Side-chain swaps in a minibinder against a DUF218 protein

The starting design is a 67-residue minibinder whose three helices rest against helices and loops of a DUF218 domain-containing protein from Kyrpidia. All structures and outcomes here come from computation, not from experiment.

Target: MWAALAAAVFIGFPLGLNMRGVLYPPRPADVLLILGAKIMGREPGAALRARLEAGLDLYRRGYAPRILVSGGQRRPGAPSEADVMADYLRVRGVPPRALIVEDLSSDTVENLLFSSRLMKIHGWRRAVVVTSAYHLPRALWLARLAGLDASGYAPASADVLGTWMYALREIPAFWRSYQKWKWLQGRE

Starting design: MLSDRELARRIRRLIARGDDELFLAIHEVLREVKASGEDGEEDPSARKNRILRRAYERYERARRRRR

Predicted starting complex, target first:
């Protein structure tokens, strides 16, 4: 009995994260907000590529007329994550006028703070936040703190062990994000 | 004169409180830096601080002229 329960939890958690989009589908929005991840030279890494393909799918299905890509520079002389993301989408048919680049951010808190400011300046409030499934809870939380009307979308993942590893890392990341958000708002 | 850390803190708080003029100035400077190619081998943190400082100085000049 206990081994079957453990296996059900171990497999069920990643499956539940993958099924979130079916149970809580994204809503039409002003912007698809795709959060950056690791790049490999001038190419997206595996996780970032999956996010970009998920966002491209929603764009082609008409969920929003614009895509905002968010992620800063990580290495001297290298492109920012957002620049790599924009190039990836452009060569796949997204017109330059539909692409917005936020490439000053250094972490998820800044991704959502700066992206929400860009959106607010244009009068946009509704977003679909596109990121990896394990990251969506923190990203959506921050998006809502930033005043966005946000829904989420994530690519499906078959990487059960990786999903658990990244999900566990999200716990301390929530605390750090909360502290940074409070500090930015002038709260101690 | 504010240190890079103090300036970045001030700027982020102003952005968080909705200072759109400052936020737009930062993006103008960022686009200029990218277009000029002047950000070659610079450390990303140092580059960000330089962009933030240049933008803040531009922002403050504009505000002083309106007084």

Binder helix 1 lies against target E110, F114, R117, W183 and L184. Helix 2 covers the target's F114, R117, L118 and I121 and reaches its acidic D83 and D103. Helix 3 meets the target loops around Q73 and L104.

Mutant 1 combines I15L, P44S and L52W. Binder I15 rests on target F114 and R117, P44 lines target Q73 to P76, and L52 grazes target L104. What happens?

Prediction: Computed affinity falls sharply, and no reliable binding pose emerges. Altered packing at 15 or 44, or added bulk at 52, could be responsible.

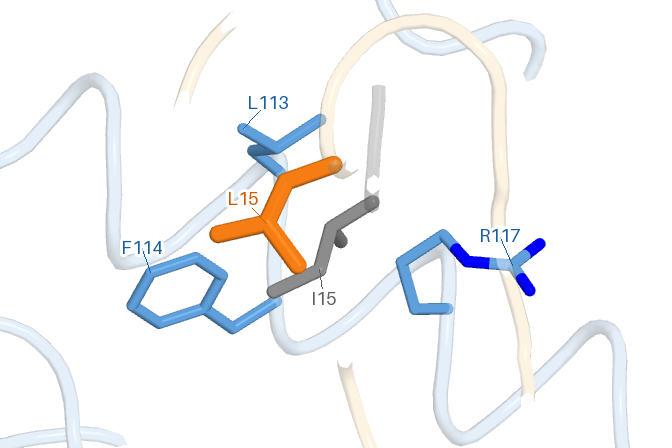
I15L beside target L113, F114 and R117, with the old side chain gray, the new one orange and target residues blue. These views use one predicted model apiece and draw its polar contacts as dashes; the text follows the consensus of the predictions, so the two can differ.

Mutant 2 makes I26L and K48W. Binder I26 brushes target L104, while K48 packs against that leucine, hydrogen-bonds to its backbone and to target S106, and forms a salt bridge with target E110. How does it fare?

Prediction: Modelled affinity falls steeply, leaving the binder's placement uncertain. A likely cause is that tryptophan cannot reproduce lysine's charged, hydrogen-bonding tip.

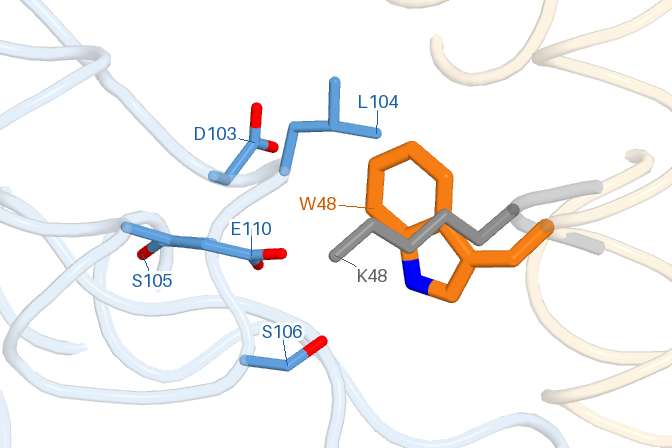
K48W, laid onto the earlier pose, near target L104, S106 and E110.

Mutant 3 pairs I15M, at the contact with target F114 and R117, with L30Q, where leucine just reaches target D103. Which way does it go?

Prediction: Expected affinity falls. Q30 hydrogen-bonds to target D103, and M15 meets target L104, F114 and R117. However, the pose shifts, breaking binder D20's salt bridge to target R117 and K48's bond to the target backbone, which may outweigh the gains.

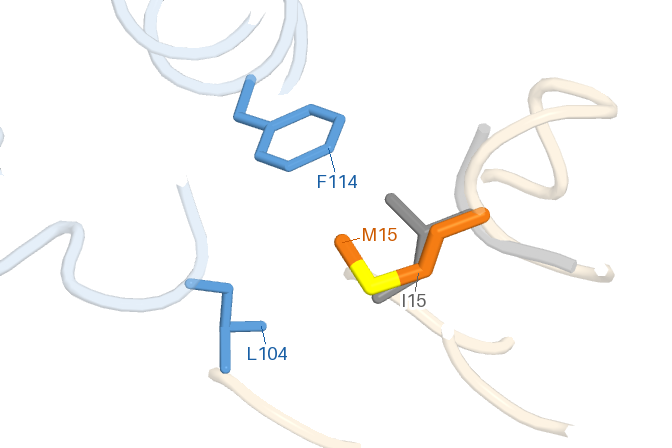
I15M near target L104 and F114, with the old binder laid onto the new pose.

Mutant 4 carries R12L and A46E. Binder R12 lies against target E110 in a salt bridge, and A46 has no lasting target contact. What follows?

Prediction: Computed affinity rises sharply, and this becomes the working design. L12 packs against target E110 and F114, while E46 stays out of contact. Nonpolar packing on the aromatic ring is probably worth more than the salt bridge, although the swaps are not tested apart.

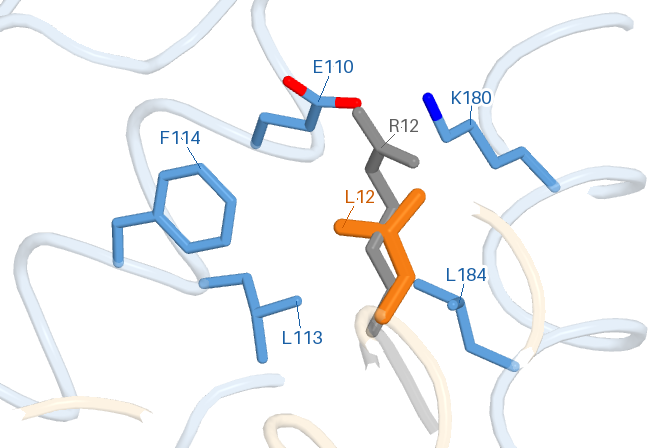
R12L among target E110, L113, F114, K180 and L184.

Mutant 5 adds E42P and K48P to that working design. Binder E42 skims target P76, and K48 links target L104, S106 and E110. What do the prolines do?

Prediction: There is a large fall in modelled affinity, with no dependable pose. Proline lacks lysine's amine and may also distort helix 3.

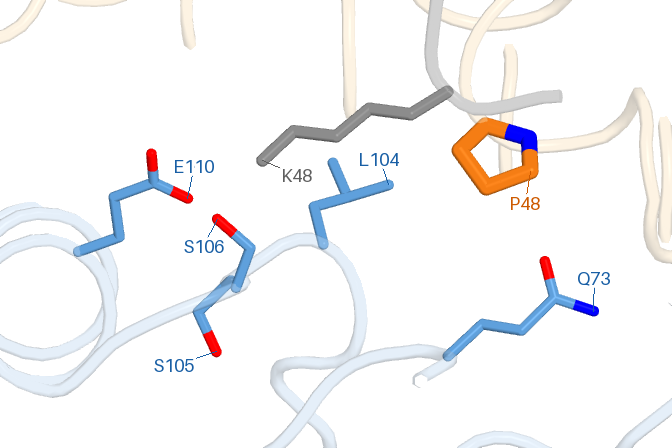
K48P beside target L104, S106 and E110.

Mutant 6 has F23K, E42S and P44A. Binder F23 nestles among target F114, R117, L118 and I121, E42 grazes target P76, and P44 follows the same loop. What is the effect?

Prediction: Expected affinity falls far, and the binder finds no convincing position. A charge in the largely hydrophobic site of binder F23 is a plausible cause, though the other swaps may contribute.

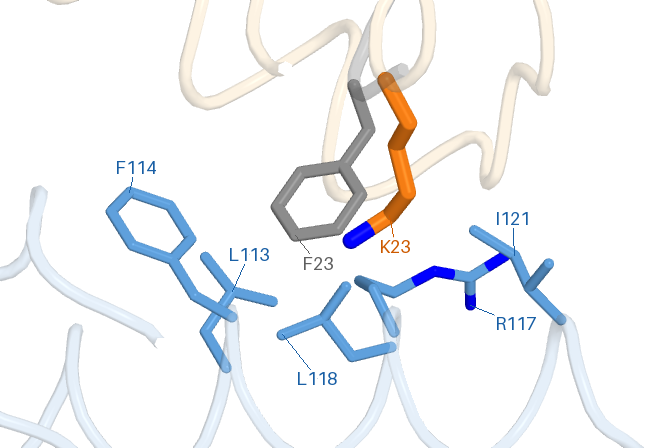
F23K, laid onto the earlier pose, among target F114, R117, L118 and I121.

Mutant 7 introduces R13P and E41N. Binder R13 now rests on target W183 and L184 and hydrogen-bonds to the tryptophan's backbone, while E41 brushes target P76. How does it compare?

Prediction: Computed affinity falls. P13 keeps target L184 but loses W183, and binder N41 remains marginal. Proline cannot donate the hydrogen bond and may strain helix 1.

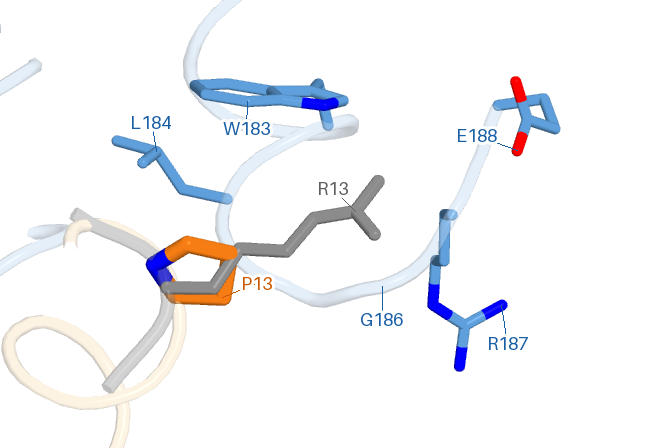
R13P near target W183, L184 and G186.

Mutant 8 brings together R9H, L24K and K48E. Binder R9 leans on target W183, L24 on target I121, and K48 pairs with target E110. What results?

Prediction: Modelled affinity falls heavily, with no trustworthy pose to inspect. Glutamate at 48 would face the like-charged target E110, so repulsion may be part of the reason.

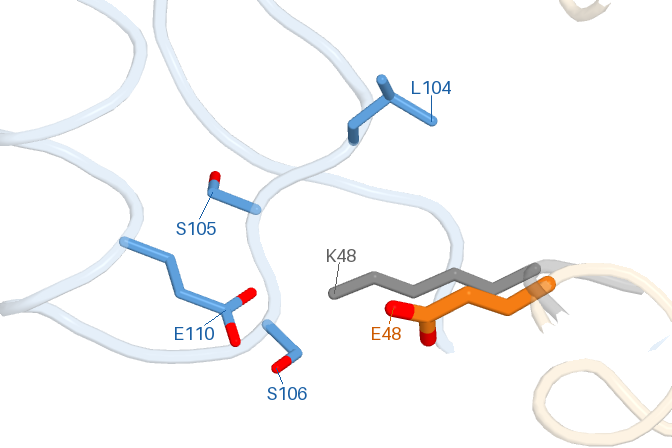
K48E beside target L104, S106 and E110.

Mutant 9 makes L30H, G40A and E42L. Binder L30 sits against target D103, G40 lightly touches target P76 and G77, and E42 grazes target P76. What changes?

Prediction: Expected affinity rises, and all three swaps join the working design. H30 hydrogen-bonds to target D103 and packs against it and L104. Binder A40 makes a backbone hydrogen bond with target G77, R47 gains a bond to target Q73, and L42 stays peripheral. The added polar contacts plausibly help, but no swap is isolated.

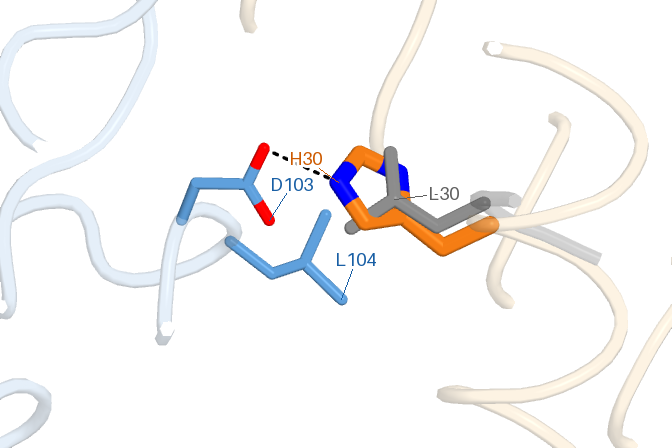
L30H next to target D103 and L104.

Mutant 10 combines R9K, G18I and P44A. Binder R9 rests on target W183, G18 skims target R117, and P44 lines target Q73 to P76. How does it do?

Prediction: Computed affinity falls sharply. K9 retains target W183 and I18 packs against target R117, but A44 holds only Q73 of the target loop. Binder I15 also loses target R117, so reduced loop packing and crowding by I18 are both possible causes.

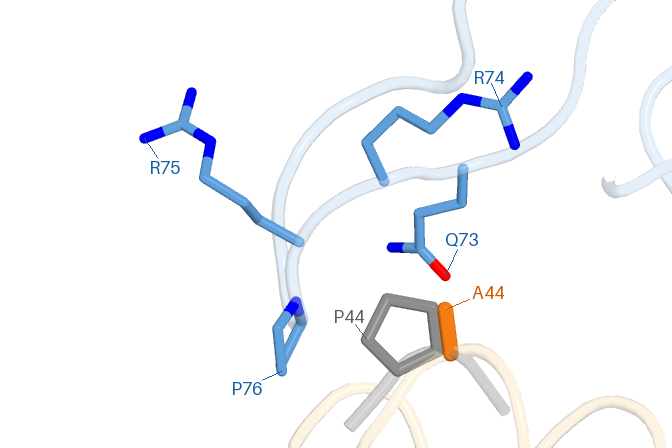
P44A against target Q73, R74, R75 and P76.

Mutant 11 pairs F23D with K48H. Binder F23 covers target F114, R117, L118 and I121, and K48 engages target L104, S106 and E110. What is the outcome?

Prediction: A steep fall in modelled affinity follows. D23 loses target F114 and L118. H48 keeps target L104 packing and hydrogen-bonds to target E110, but lacks the salt bridge and lysine's other bonds. Both sites seem poorly served.

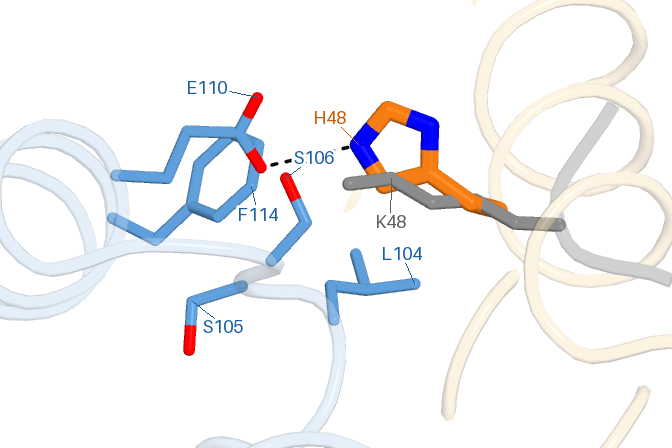
K48H near target L104, S106 and E110.

Mutant 12 carries H30K and K34H. Binder H30 hydrogen-bonds to target D103, and K34 forms salt bridges with target D83 and D103. What comes of the exchange?

Prediction: Expected affinity falls. K30 makes a salt bridge with target D103, but H34 hardly reaches that residue, and the bridge to target D83 is gone. The charge appears better placed at 34, within reach of both acids.

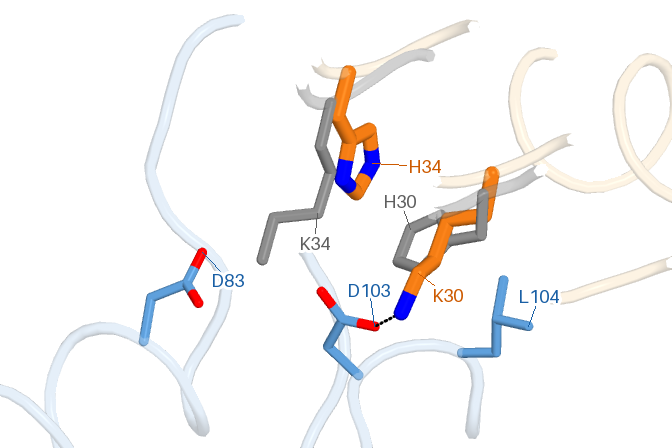
H30K and K34H with target D83, D103 and L104.

Mutant 13 has R9A and L12P. Binder R9 contacts target W183, and L12 now packs against target E110, F114 and W183. Which way does it move?

Prediction: Computed affinity falls. A9 still meets target W183, whereas P12 only brushes target E110, L113 and L184. Lost leucine packing and a proline within the helix are the likely costs.

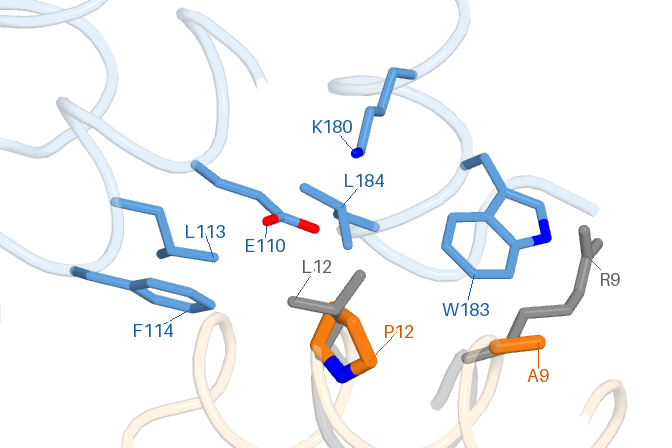
L12P and R9A near target E110, F114, W183 and L184.

Mutant 14 makes L12R, L24E and L42I. Binder L12 lies on target E110, F114 and W183, L24 on target I121, and L42 grazes target P76. What happens here?

Prediction: Modelled affinity falls a long way. R12 packs against target W183 and L184 but sits near the positive target K180. E24 largely loses target I121, and I42 remains marginal. This fits a preference for leucine at 12, though L24E may share the blame.

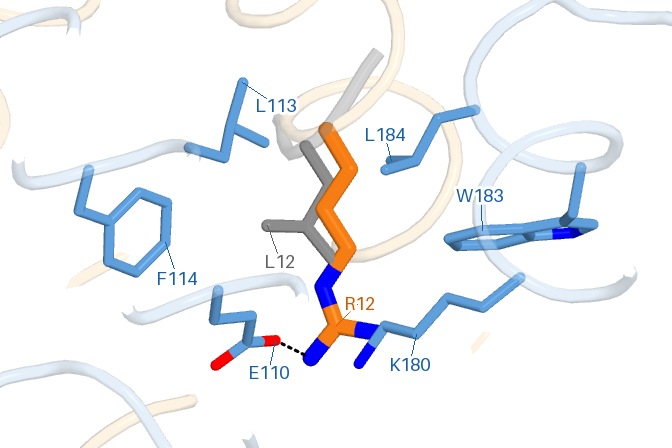
L12R among target F114, K180, W183 and L184.

Mutant 15 introduces I15W, K48V and I51W. Binder I15 fits against target L113, F114 and R117, K48 bonds to target L104, S106 and E110, and I51 skims target L104. How does it fare?

Prediction: Expected affinity falls greatly, and the pose is unresolved. The tryptophans may be too bulky, and valine offers none of lysine's polar bonds.

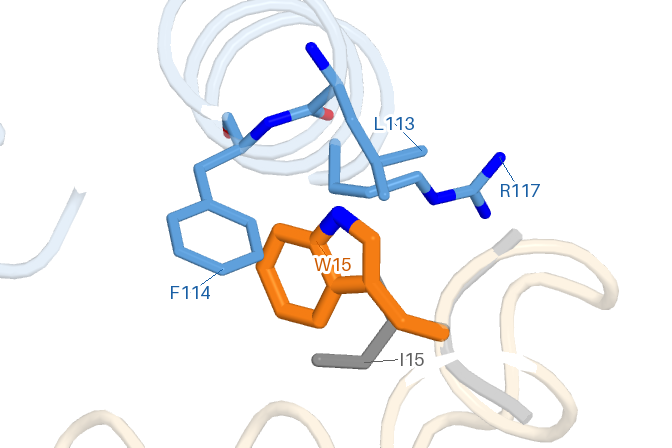
I15W, laid onto the earlier pose, beside target L113, F114 and R117.

Mutant 16 combines H30Y, P44V and N49S. Binder H30 engages target D103 and L104, P44 lines target Q73 to P76, and N49 has no persistent target contact. What is the effect?

Prediction: Computed affinity holds about level, and the working design stays. Y30 preserves histidine's hydrogen bond and packing, and V44 meets target Q73 and P79. New backbone bonds from binder I15 and A16 to target R117 may offset the contacts that binder D20 and L24 lose.

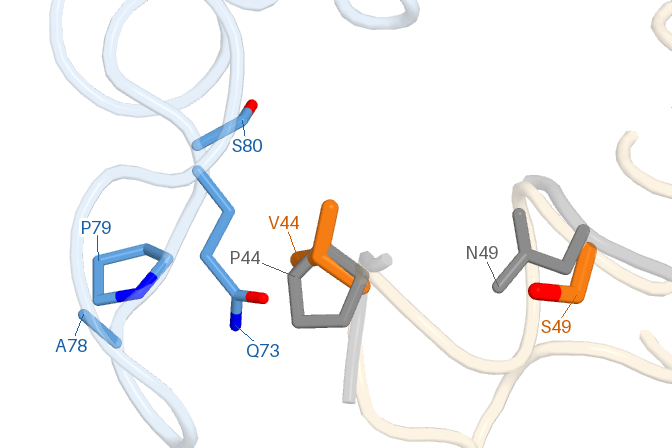
P44V and N49S near target Q73 and P79, with the old binder laid onto the new pose.

Mutant 17 pairs G18E with K48N. Binder G18 just reaches target R117, and K48 ties together target L104, S106 and E110. What follows?

Prediction: Modelled affinity falls. E18 gains salt bridges with target R117 and K120, but N48 keeps only its packing on target L104. The new bridges apparently do not make up for lysine's lost bonds.

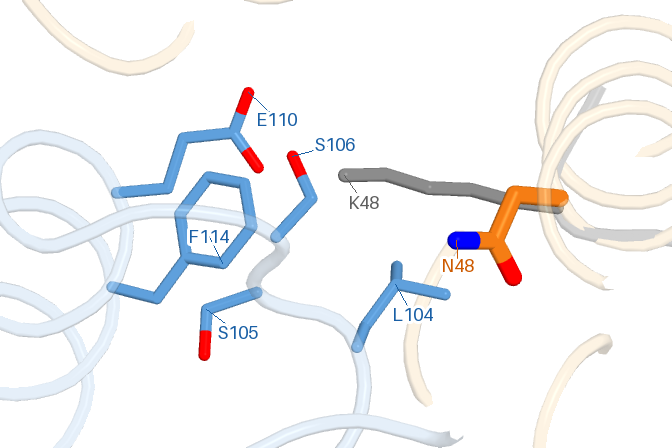
K48N beside target L104, S106 and E110.

The best design overall is mutant 9, carrying R12L, L30H, G40A, E42L and A46E. Its interface is modelled with confidence, and its predicted affinity is far above that of the start.

Final design: MLSDRELARRILRLIARGDDELFLAIHEVHREVKASGEDAELDPSERKNRILRRAYERYERARRRRR

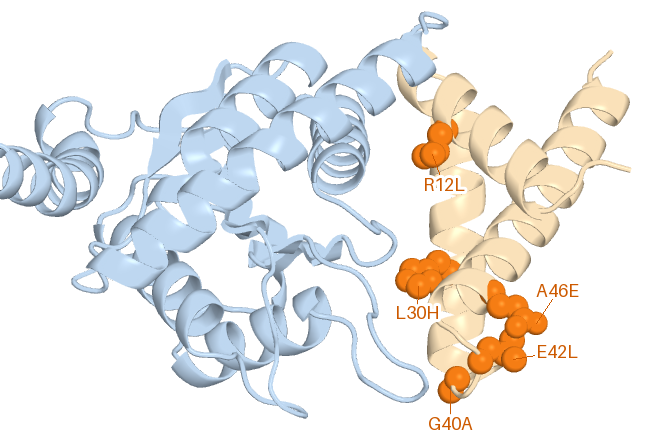
The final complex, with the target pale blue, the binder pale orange and side chains that differ from the start as orange spheres.

The predictions favor hydrophobic binder residues along the target helix from E110 to I121: leucine at 12 and 24, isoleucine at 15 and phenylalanine at 23. Around them, they favor lysine at 48 for target L104, S106 and E110, lysine at 34 for target D83 and D103, and arginine at 13 for target W183. A hydrogen-bonding ring at 30, histidine or tyrosine, suits target D103. Binder A40 and P44 fit the target loop from Q73 to G77, with valine apparently tolerated at 44.

Because the swaps come in groups, each preference is an inference. The predictions argue most consistently against replacing binder K48, and also against charges at 12, 23 or 24, reshaping position 15, small side chains at 44, and proline at 12 or 13.